# Side-chain swaps in a minibinder against the RecR Toprim domain

The binder covered a surface of helices and an adjoining strand on the Toprim domain of recombination protein RecR from Francisella tularensis subsp. holarctica. Methionine, isoleucine, valine and aromatic side chains formed a nonpolar patch there, bordered by both acidic and basic residues.

Target sequence: TKLCIIESMLDMIAIEEAGIYRGKYFVLNGRISPLDGIGPSELKLDILQQIIADRKIDEVILAISPTVEGETTAHFISQMIAKDIKISRIGFGVP

Starting binder, a helical protein of 63 residues: MTKEERYALMIASQNRFLDELFKKPKAEQERLDRKAVEMRENAGDPELLARLMAIYEERKAAQ

Predicted structure:
């Protein structure tokens, strides 16, 4: 079972229009942004880990923007997800 | 960041999503809406969920 991590609900619309994924989504509570005061603790990653366990997710797809903040967020999420979970990445849009 | 500031950001994000959602054909709106509701229910914040759902229902009725 797969779970797609997105930064906003608008991202779901774009991914659905592209027709590359039809499964479940998880929307982050923002991105890591020192200027906005948004650090890793504010992303609600404990809720993400709960969902992964509860839904028996075996692959997490990171659909995060290729901006500096997006790459930082994606790397942090990758570091916290259990190692037995497959991690994939999809790109969408051009910065 | 205060709770009120965080809620304001989430509400703004919700409104931007709804602006795009309601441009879609009705059948696509219904499909995407079911996914969006599921995501909001998984957020783990009942007060925020209630506010977001109220905004959604108000805007849906205005369509």
């Amino acid at each position: 079972t797969k779970l797609c991590i997105i930064e906003s609900m608008l991202d779901m619309i774009a991914i659905e229009e592209a027709g590359i994924y039809r499964g479940k989504y998880f929307v982050l509570n923002g991105r890591i942004s020192p200027l906005d005061g948004i650090g890793p603790s504010e992303l609600k990653l404990d809720i993400l880990q709960q969902i992964i366990a509860d839904r028996k997710i075996d692959e997490v797809i990171l659909a995060i923007s290729p901006t500096v903040e997006g790459e930082t967020t994606a790397h942090f999420i990758s570091q916290m997800i259990a190692k037995d979970i497959k991690i994939s990445r999809i790109g969408f849009g051009v910065p | 960041m205060t709770k009120e500031e965080r809620y304001a950001l989430m509400i703004a994000s919700q409104n931007r999503f709804l602006d795009e959602l309601f441009k879609k054909p009705k059948a696509e709106q219904e499909r995407l809406d079911r996914k969006a509701v599921e995501m909001r229910e998984n957020a783990g914040d009942p007060e925020l969920l209630a506010r977001l759902m109220a905004i959604y229902e108000e805007r849906k009725a205005a369509q």

All structures and effects on binding came from a computer model's assessment of the interface, and none was measured. Each mutant was made from the best design so far, called the template, and its swaps were carried forward only if it ranked higher.

1. Changing binder Phe17 to Arg gave a mutant that ranked far lower. In the first helix, the phenyl ring had rested against target Met9, Met12 and Ile13, whereas the arginine mutant could not be placed reliably on the target. A charged group was probably a poor substitute on so nonpolar a patch.

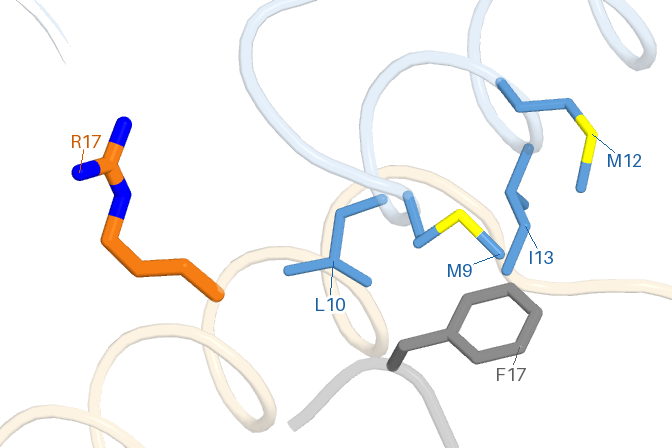
Binder Phe17 to Arg, overlaid on the template's pose, with the old side chain gray, the new one orange, and target Met9, Leu10, Met12 and Ile13 blue. Each close-up shows one of several predicted models, with close polar atoms joined by dashes; some don't hold up in repeat predictions, and the text doesn't count them.

2. The swap of Gln14 to Phe was favored by the calculation. The glutamine, also in the first helix, had lacked a steady partner, while the ring reached target Met9, plausibly extending the nonpolar contact. This mutant became the template.

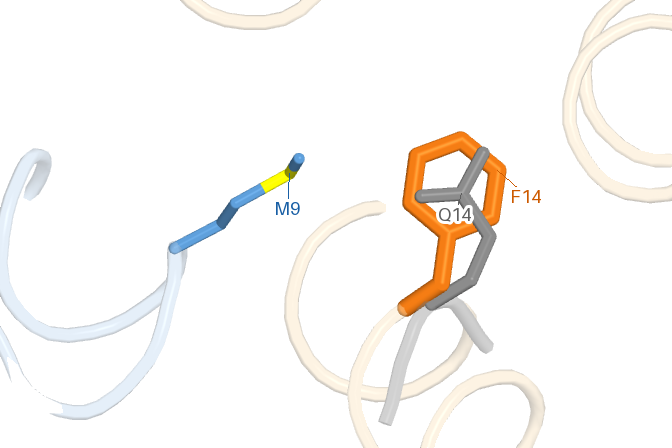
Binder Gln14 to Phe beside target Met9.

3. Replacing Arg6 with Tyr left the ranking about the same. This first-helix position traded a glancing contact with target Glu42 for packing against target Asn29. The new contact brought no evident advantage, and Arg6 stayed.

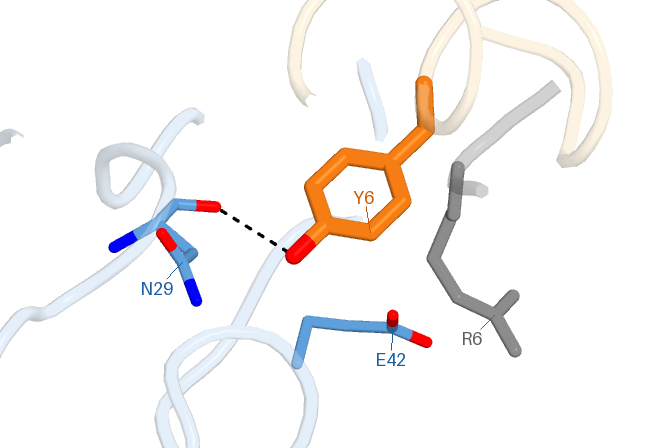
Binder Arg6 to Tyr with target Asn29 and Glu42.

4. Glu28 to Arg, in the second helix, ranked about level with the template. The glutamate had only grazed target Arg22. The arginine formed a salt bridge with target Glu17, and binder Met1 gained a hydrogen bond from its backbone to that of target Asp36. Exposed ion pairs compete with water, which may explain why the bridge added so little.

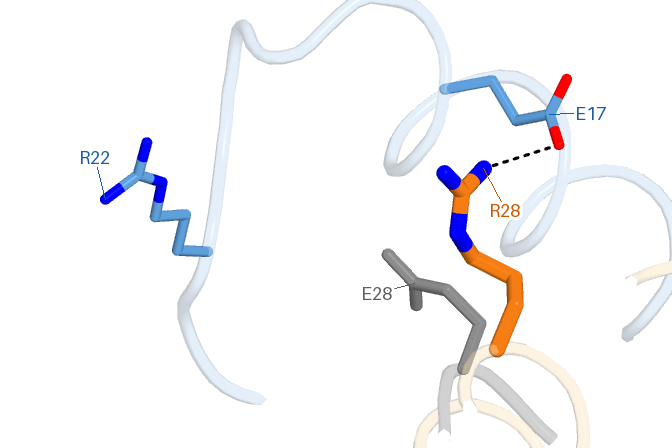
Binder Glu28 to Arg with target Glu17 and Arg22.

5. Ser13 to Asp, combined with Leu52 to Phe, made no appreciable difference. In the first helix, aspartate brushed target Ser8 just as serine had, and position 52 in the third helix had no lasting target contact with either side chain. Although binder Asn42 gained a hydrogen bond to target Arg55, the template was retained.

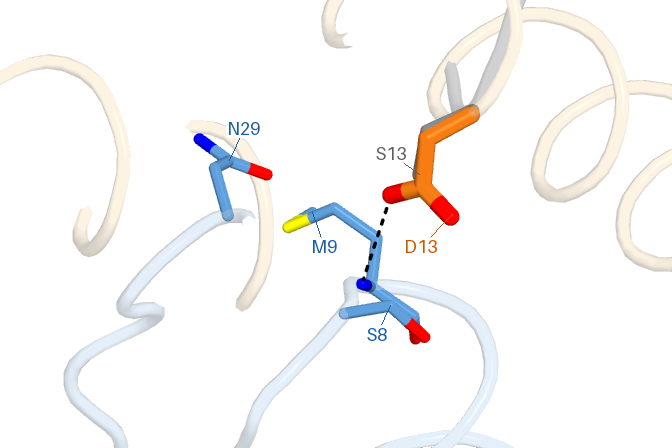
Binder Ser13 to Asp near target Ser8, Met9 and Asn29.

6. With Asn42 changed to Asp and Ala43 to Glu, the mutant ranked higher. In the second helix, Asp42 kept the contact with target Ile51 and added packing against target Phe26 and a salt bridge to target Arg55. Where alanine had scarcely reached target Lys44 and Ile47, Glu43 paired with that lysine and hydrogen-bonded to target Asn29. Acids appeared to suit this basic edge, though their separate shares were unknown. Both entered the template.

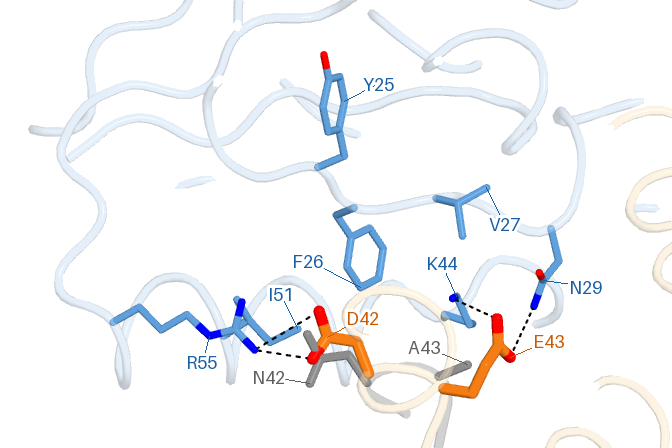
Binder Asn42 to Asp and Ala43 to Glu with target residues including Phe26, Asn29, Lys44, Ile51 and Arg55.

7. Ser13 to Asp, now made alone, was favored and carried forward. In place of serine's faint contact with target Ser8, aspartate lay against target Ser8 and Met9 and hydrogen-bonded to the Met9 backbone and to Asn29. A carboxylate accepts hydrogen bonds well and probably anchored the helix here. Binder Asp42 also gained a salt bridge to target Lys24, and binder Glu43 met target Ile47. Against this, binder Arg40 approached the like-charged target Lys44, and binder Phe14, Phe17 and Leu32 lost packing against target Met9, Leu10 and Met12, respectively.

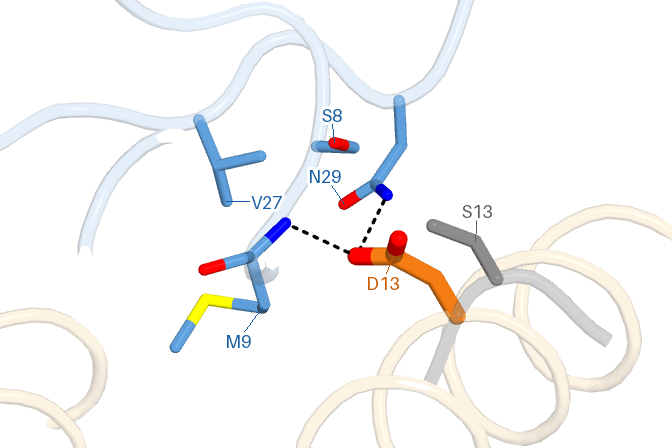
Binder Ser13 to Asp with target Ser8, Met9, Val27 and Asn29.

8. The pairing of Met10 to Leu with Lys35 to Asp was strongly disfavored, and no dependable bound structure emerged. Met10 had contacted target Asn29 and Lys44, while Lys35 had lain along target Glu16 and Tyr25 and hydrogen-bonded to the backbone of target Arg22 and Gly23. Aspartate could not donate those bonds and may have been repelled by Glu16, but neither swap was tested alone.

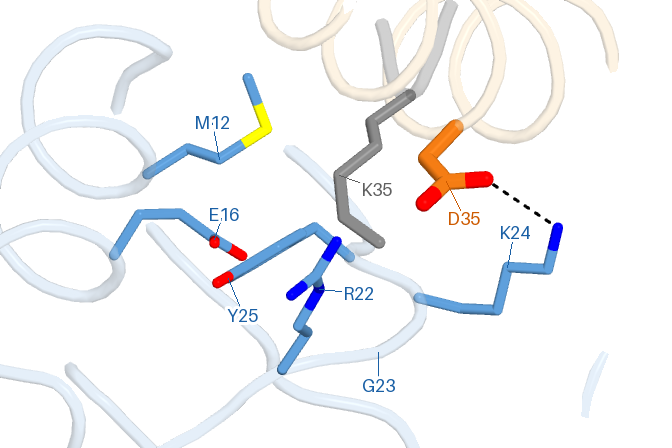
Binder Lys35 to Asp with target Met12, Glu16 and Arg22 through Tyr25.

9. On its own, Leu52 to Phe ranked lower. Neither side chain engaged the target, and although binder Lys35 lost its packing against target Tyr25, the contacts offered no direct explanation. This swap may have masked the benefit of Asp13 in mutant 5, though that template also differed at positions 42 and 43.

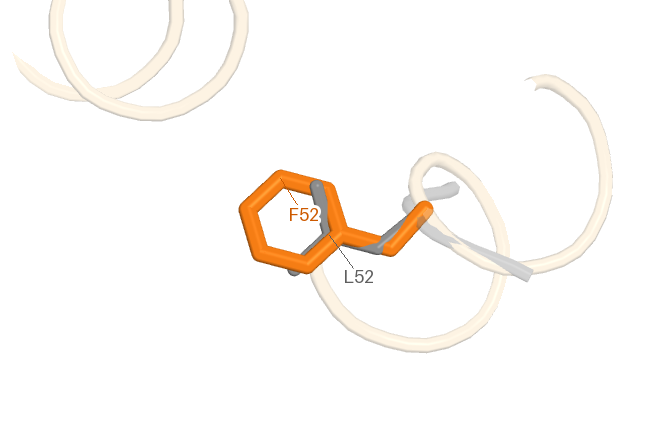
Binder Leu52 to Phe, with no target residue near enough to be drawn.

10. Swapping Ala36 to Phe and Arg40 to Met in the second helix lowered the ranking. The ring pressed against target Met9, where alanine had only skimmed Met9 and Met12. Methionine removed the positive charge near target Lys44 and lightly touched Met9. These apparent gains, and a restored contact between binder Phe14 and Met9, may have been outweighed as binder Lys35 and Glu43 lost packing against target Tyr25 and Ile47.

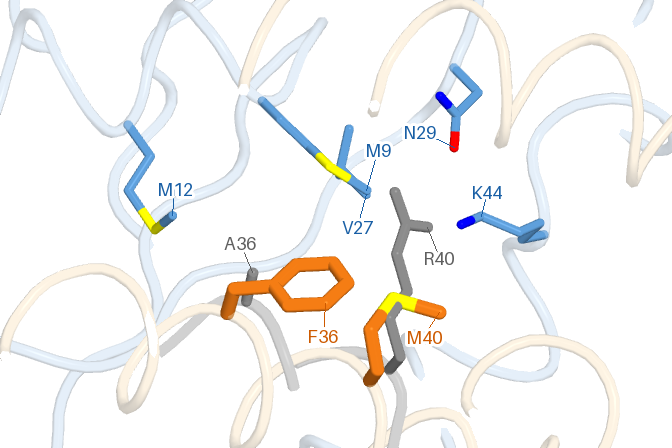
Binder Ala36 to Phe and Arg40 to Met with target Met9, Met12, Val27, Asn29 and Lys44.

11. Leu21 to Met was neither favored nor disfavored. Both side chains made only marginal contact from the first helix to target Ile13, which binder Leu32 now also reached. One nonpolar residue seemed able to stand in for another, and Leu21 remained.

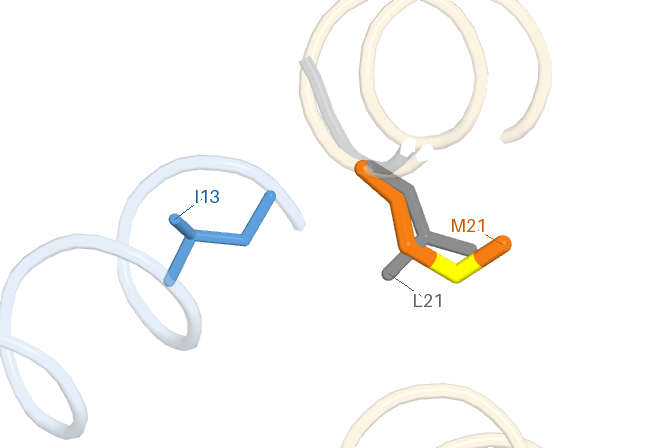
Binder Leu21 to Met beside target Ile13.

12. A mutant carrying Asp13 to Ser and Ala36 to Asn ranked far below the template and had no trustworthy placement. The reversion removed the carboxylate that had bonded to target Asn29 and the Met9 backbone, whereas Ala36 had hardly touched target Met9 and Met12. Mutant 7 made the loss of Asp13 the likelier cause, without clearing Asn36.

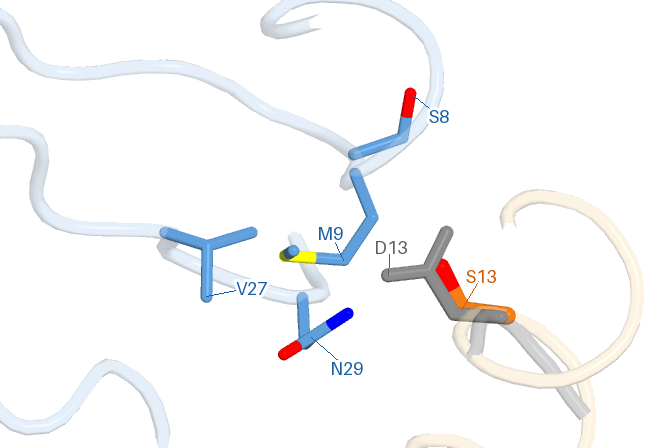
Binder Asp13 to Ser, overlaid on the template's pose, with target Ser8, Met9, Val27 and Asn29.

13. Asp13 to Glu together with Lys35 to Arg ranked much lower. Arg35 kept the backbone bonds to target Arg22 and Gly23, met target Met12 and formed a salt bridge with target Glu16. Glu13, however, lost aspartate's hydrogen bonds and merely grazed target Ser8, while binder Asp42 and Glu43 parted from target Lys24 and Ile47. Both swaps preserved charge, so the extra length at position 13 was a plausible, though unisolated, cause.

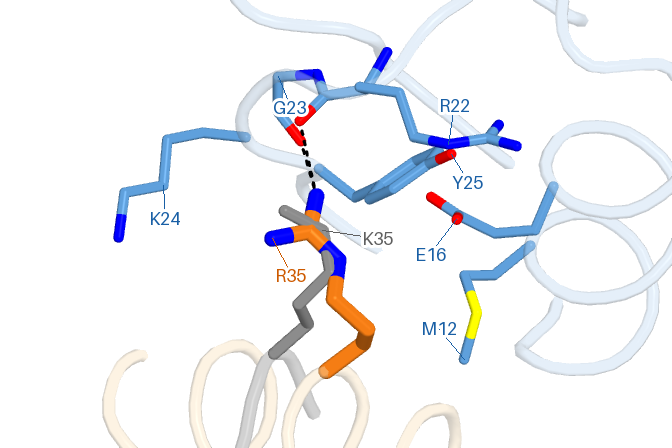
Binder Lys35 to Arg with target Met12, Glu16 and Arg22 through Tyr25.

14. At the binder's amino terminus, Met1 to Trp was disfavored by the calculation. Methionine had scarcely met target Ile38, whereas the indole lay against both Ile38 and target Glu42. Binder Lys35 lost its contact with target Tyr25, but these changes did not clearly account for the decline.

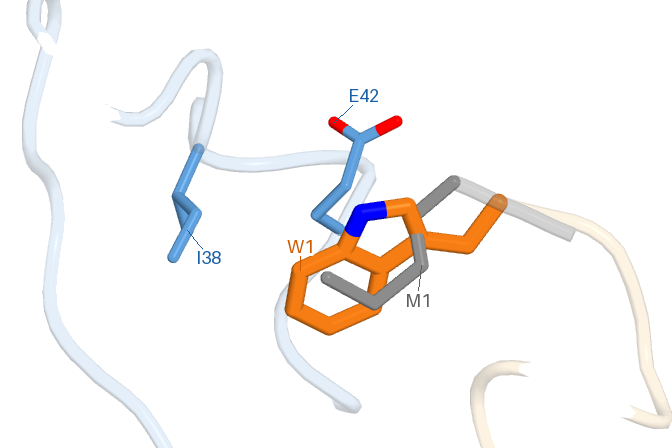
Binder Met1 to Trp with target Ile38 and Glu42.

15. When Asp13 was changed to Gln and Met39 to Tyr, the ranking fell steeply. Glutamine still touched target Ser8 but made neither of aspartate's hydrogen bonds. Met39, in the second helix, had nestled among target Met9, Tyr25, Phe26 and Val27; tyrosine kept only Val27 and hydrogen-bonded to target Asn29. Binder Asp42 and Glu43 again lost target Lys24 and Ile47. Either swap, or both, could have been responsible.

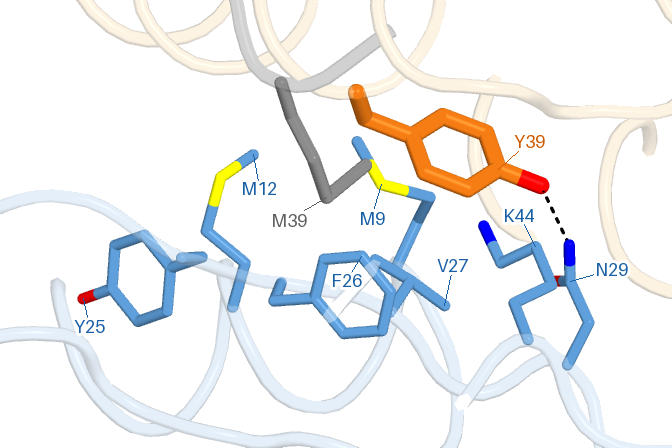
Binder Met39 to Tyr with target residues including Met9, Tyr25, Phe26, Val27 and Asn29.

16. Leu21 to Gln was heavily disfavored, leaving the binder's position on the target uncertain. Leucine's slight contact with target Ile13 could hardly explain this. Since methionine had been tolerated, the position probably needed a nonpolar side chain, perhaps to support the binder's own fold.

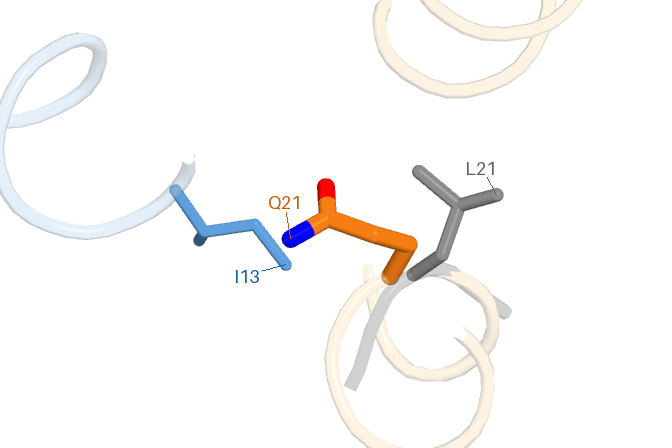
Binder Leu21 to Gln, overlaid on the template's pose, beside target Ile13.

17. The Glu43 to Asn mutant ranked below the template. The shorter, neutral side chain gave up the salt bridge to target Lys44 and the packing against target Ile47, only brushing target Asn29 and Lys44. Binder Asp13 also lost its packing and its backbone hydrogen bond. New nonpolar contacts from binder Phe14, Leu32 and Met39 apparently did not replace glutamate's charge and reach.

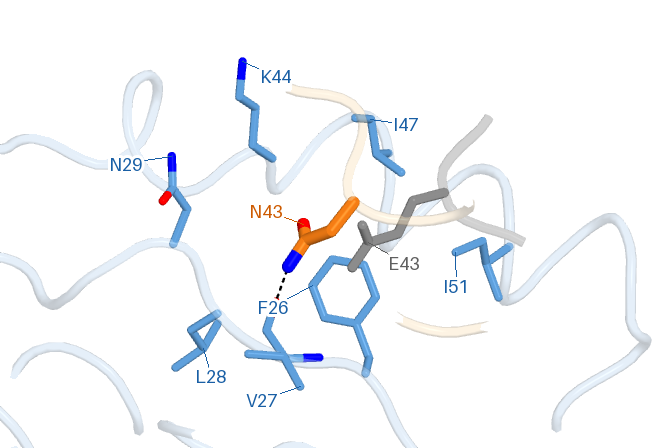
Binder Glu43 to Asn with target residues including Asn29, Lys44 and Ile47.

18. Tested singly, Met39 to Tyr ranked far lower. The ring contacted target Met9, Val27 and Asn29 and hydrogen-bonded to the last, but lost target Tyr25 and Phe26. Binder Asp13 also lost its hold on target Ser8 and Met9. A rigid ring probably fitted poorly where methionine could flex, and this swap alone could have accounted for a large fall in mutant 15.

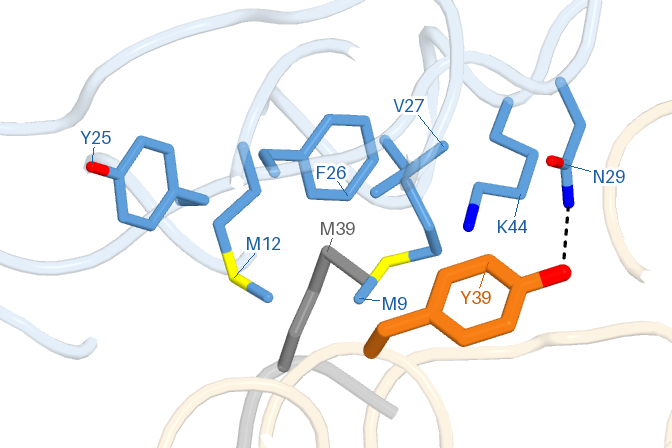
Binder Met39 to Tyr among target Met9, Met12, Tyr25, Phe26, Val27, Asn29 and Lys44.

19. Leu9 to Ile with Ala36 to Asn ranked higher and became the template. Ile9, in the first helix, just reached target Asn29, where leucine had made no steady contact. Asn36 sat against target Met9 more fully than alanine had, and binder Asp42 added packing against target Arg55. Neither swap could be credited alone, but the result reinforced the suspicion that mutant 12 had suffered mainly from losing Asp13.

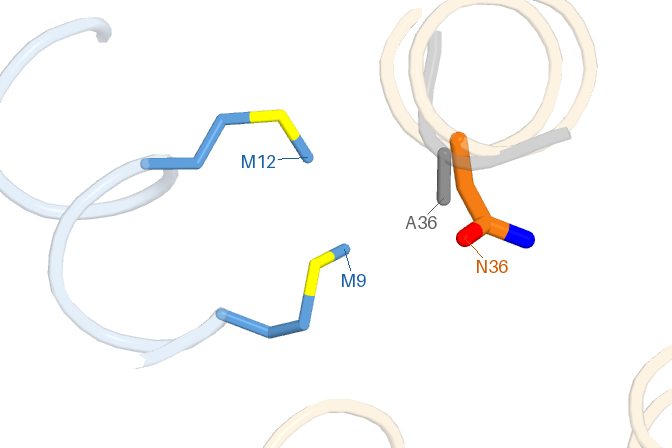
Binder Ala36 to Asn with target Met9 and Met12.

Mutant 19 was the best design overall, ranking far above the start with a confidently predicted interface. It carried Leu9 to Ile, Ser13 to Asp, Gln14 to Phe, Ala36 to Asn, Asn42 to Asp and Ala43 to Glu.

Final sequence: MTKEERYAIMIADFNRFLDELFKKPKAEQERLDRKNVEMREDEGDPELLARLMAIYEERKAAQ

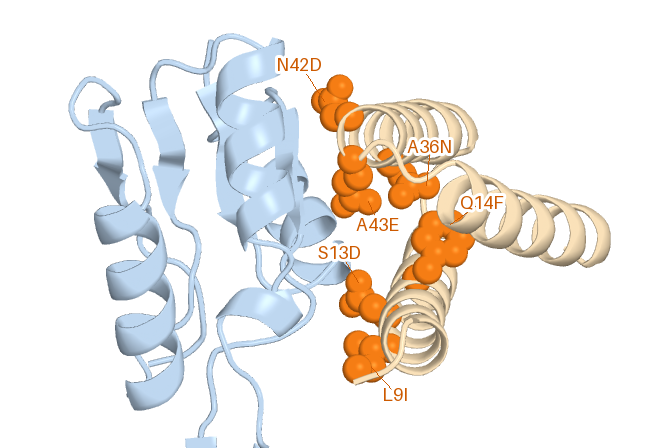
The whole final complex, with the target pale blue, the binder pale orange and the side chains that differ from the start as orange spheres.

The predictions favored a binder with a nonpolar center: Phe17 over target Met9, Met12 and Ile13, and a flexible Met39 against target Met9 and the strand from Tyr25 to Val27. Around it they favored well-placed polar groups. These were a short carboxylate at binder position 13, bonding to target Asn29 and the Met9 backbone, and acids at binder positions 42 and 43, facing target Lys24, Arg55 and Lys44. The best design also kept binder Lys24, Arg31 and Lys35 opposite target Glu17 and Glu16, although their individual worth was not tested.

The binder swaps to avoid, by the same predictions, were arginine at 17, tyrosine at 39, polar glutamine at 21 and asparagine at 43. Every mutant that replaced Asp13 also ranked far lower, though always alongside a second swap. Added aromatic bulk was favored at position 14, but disfavored at 1 and 52, and at 36 when paired with Met40.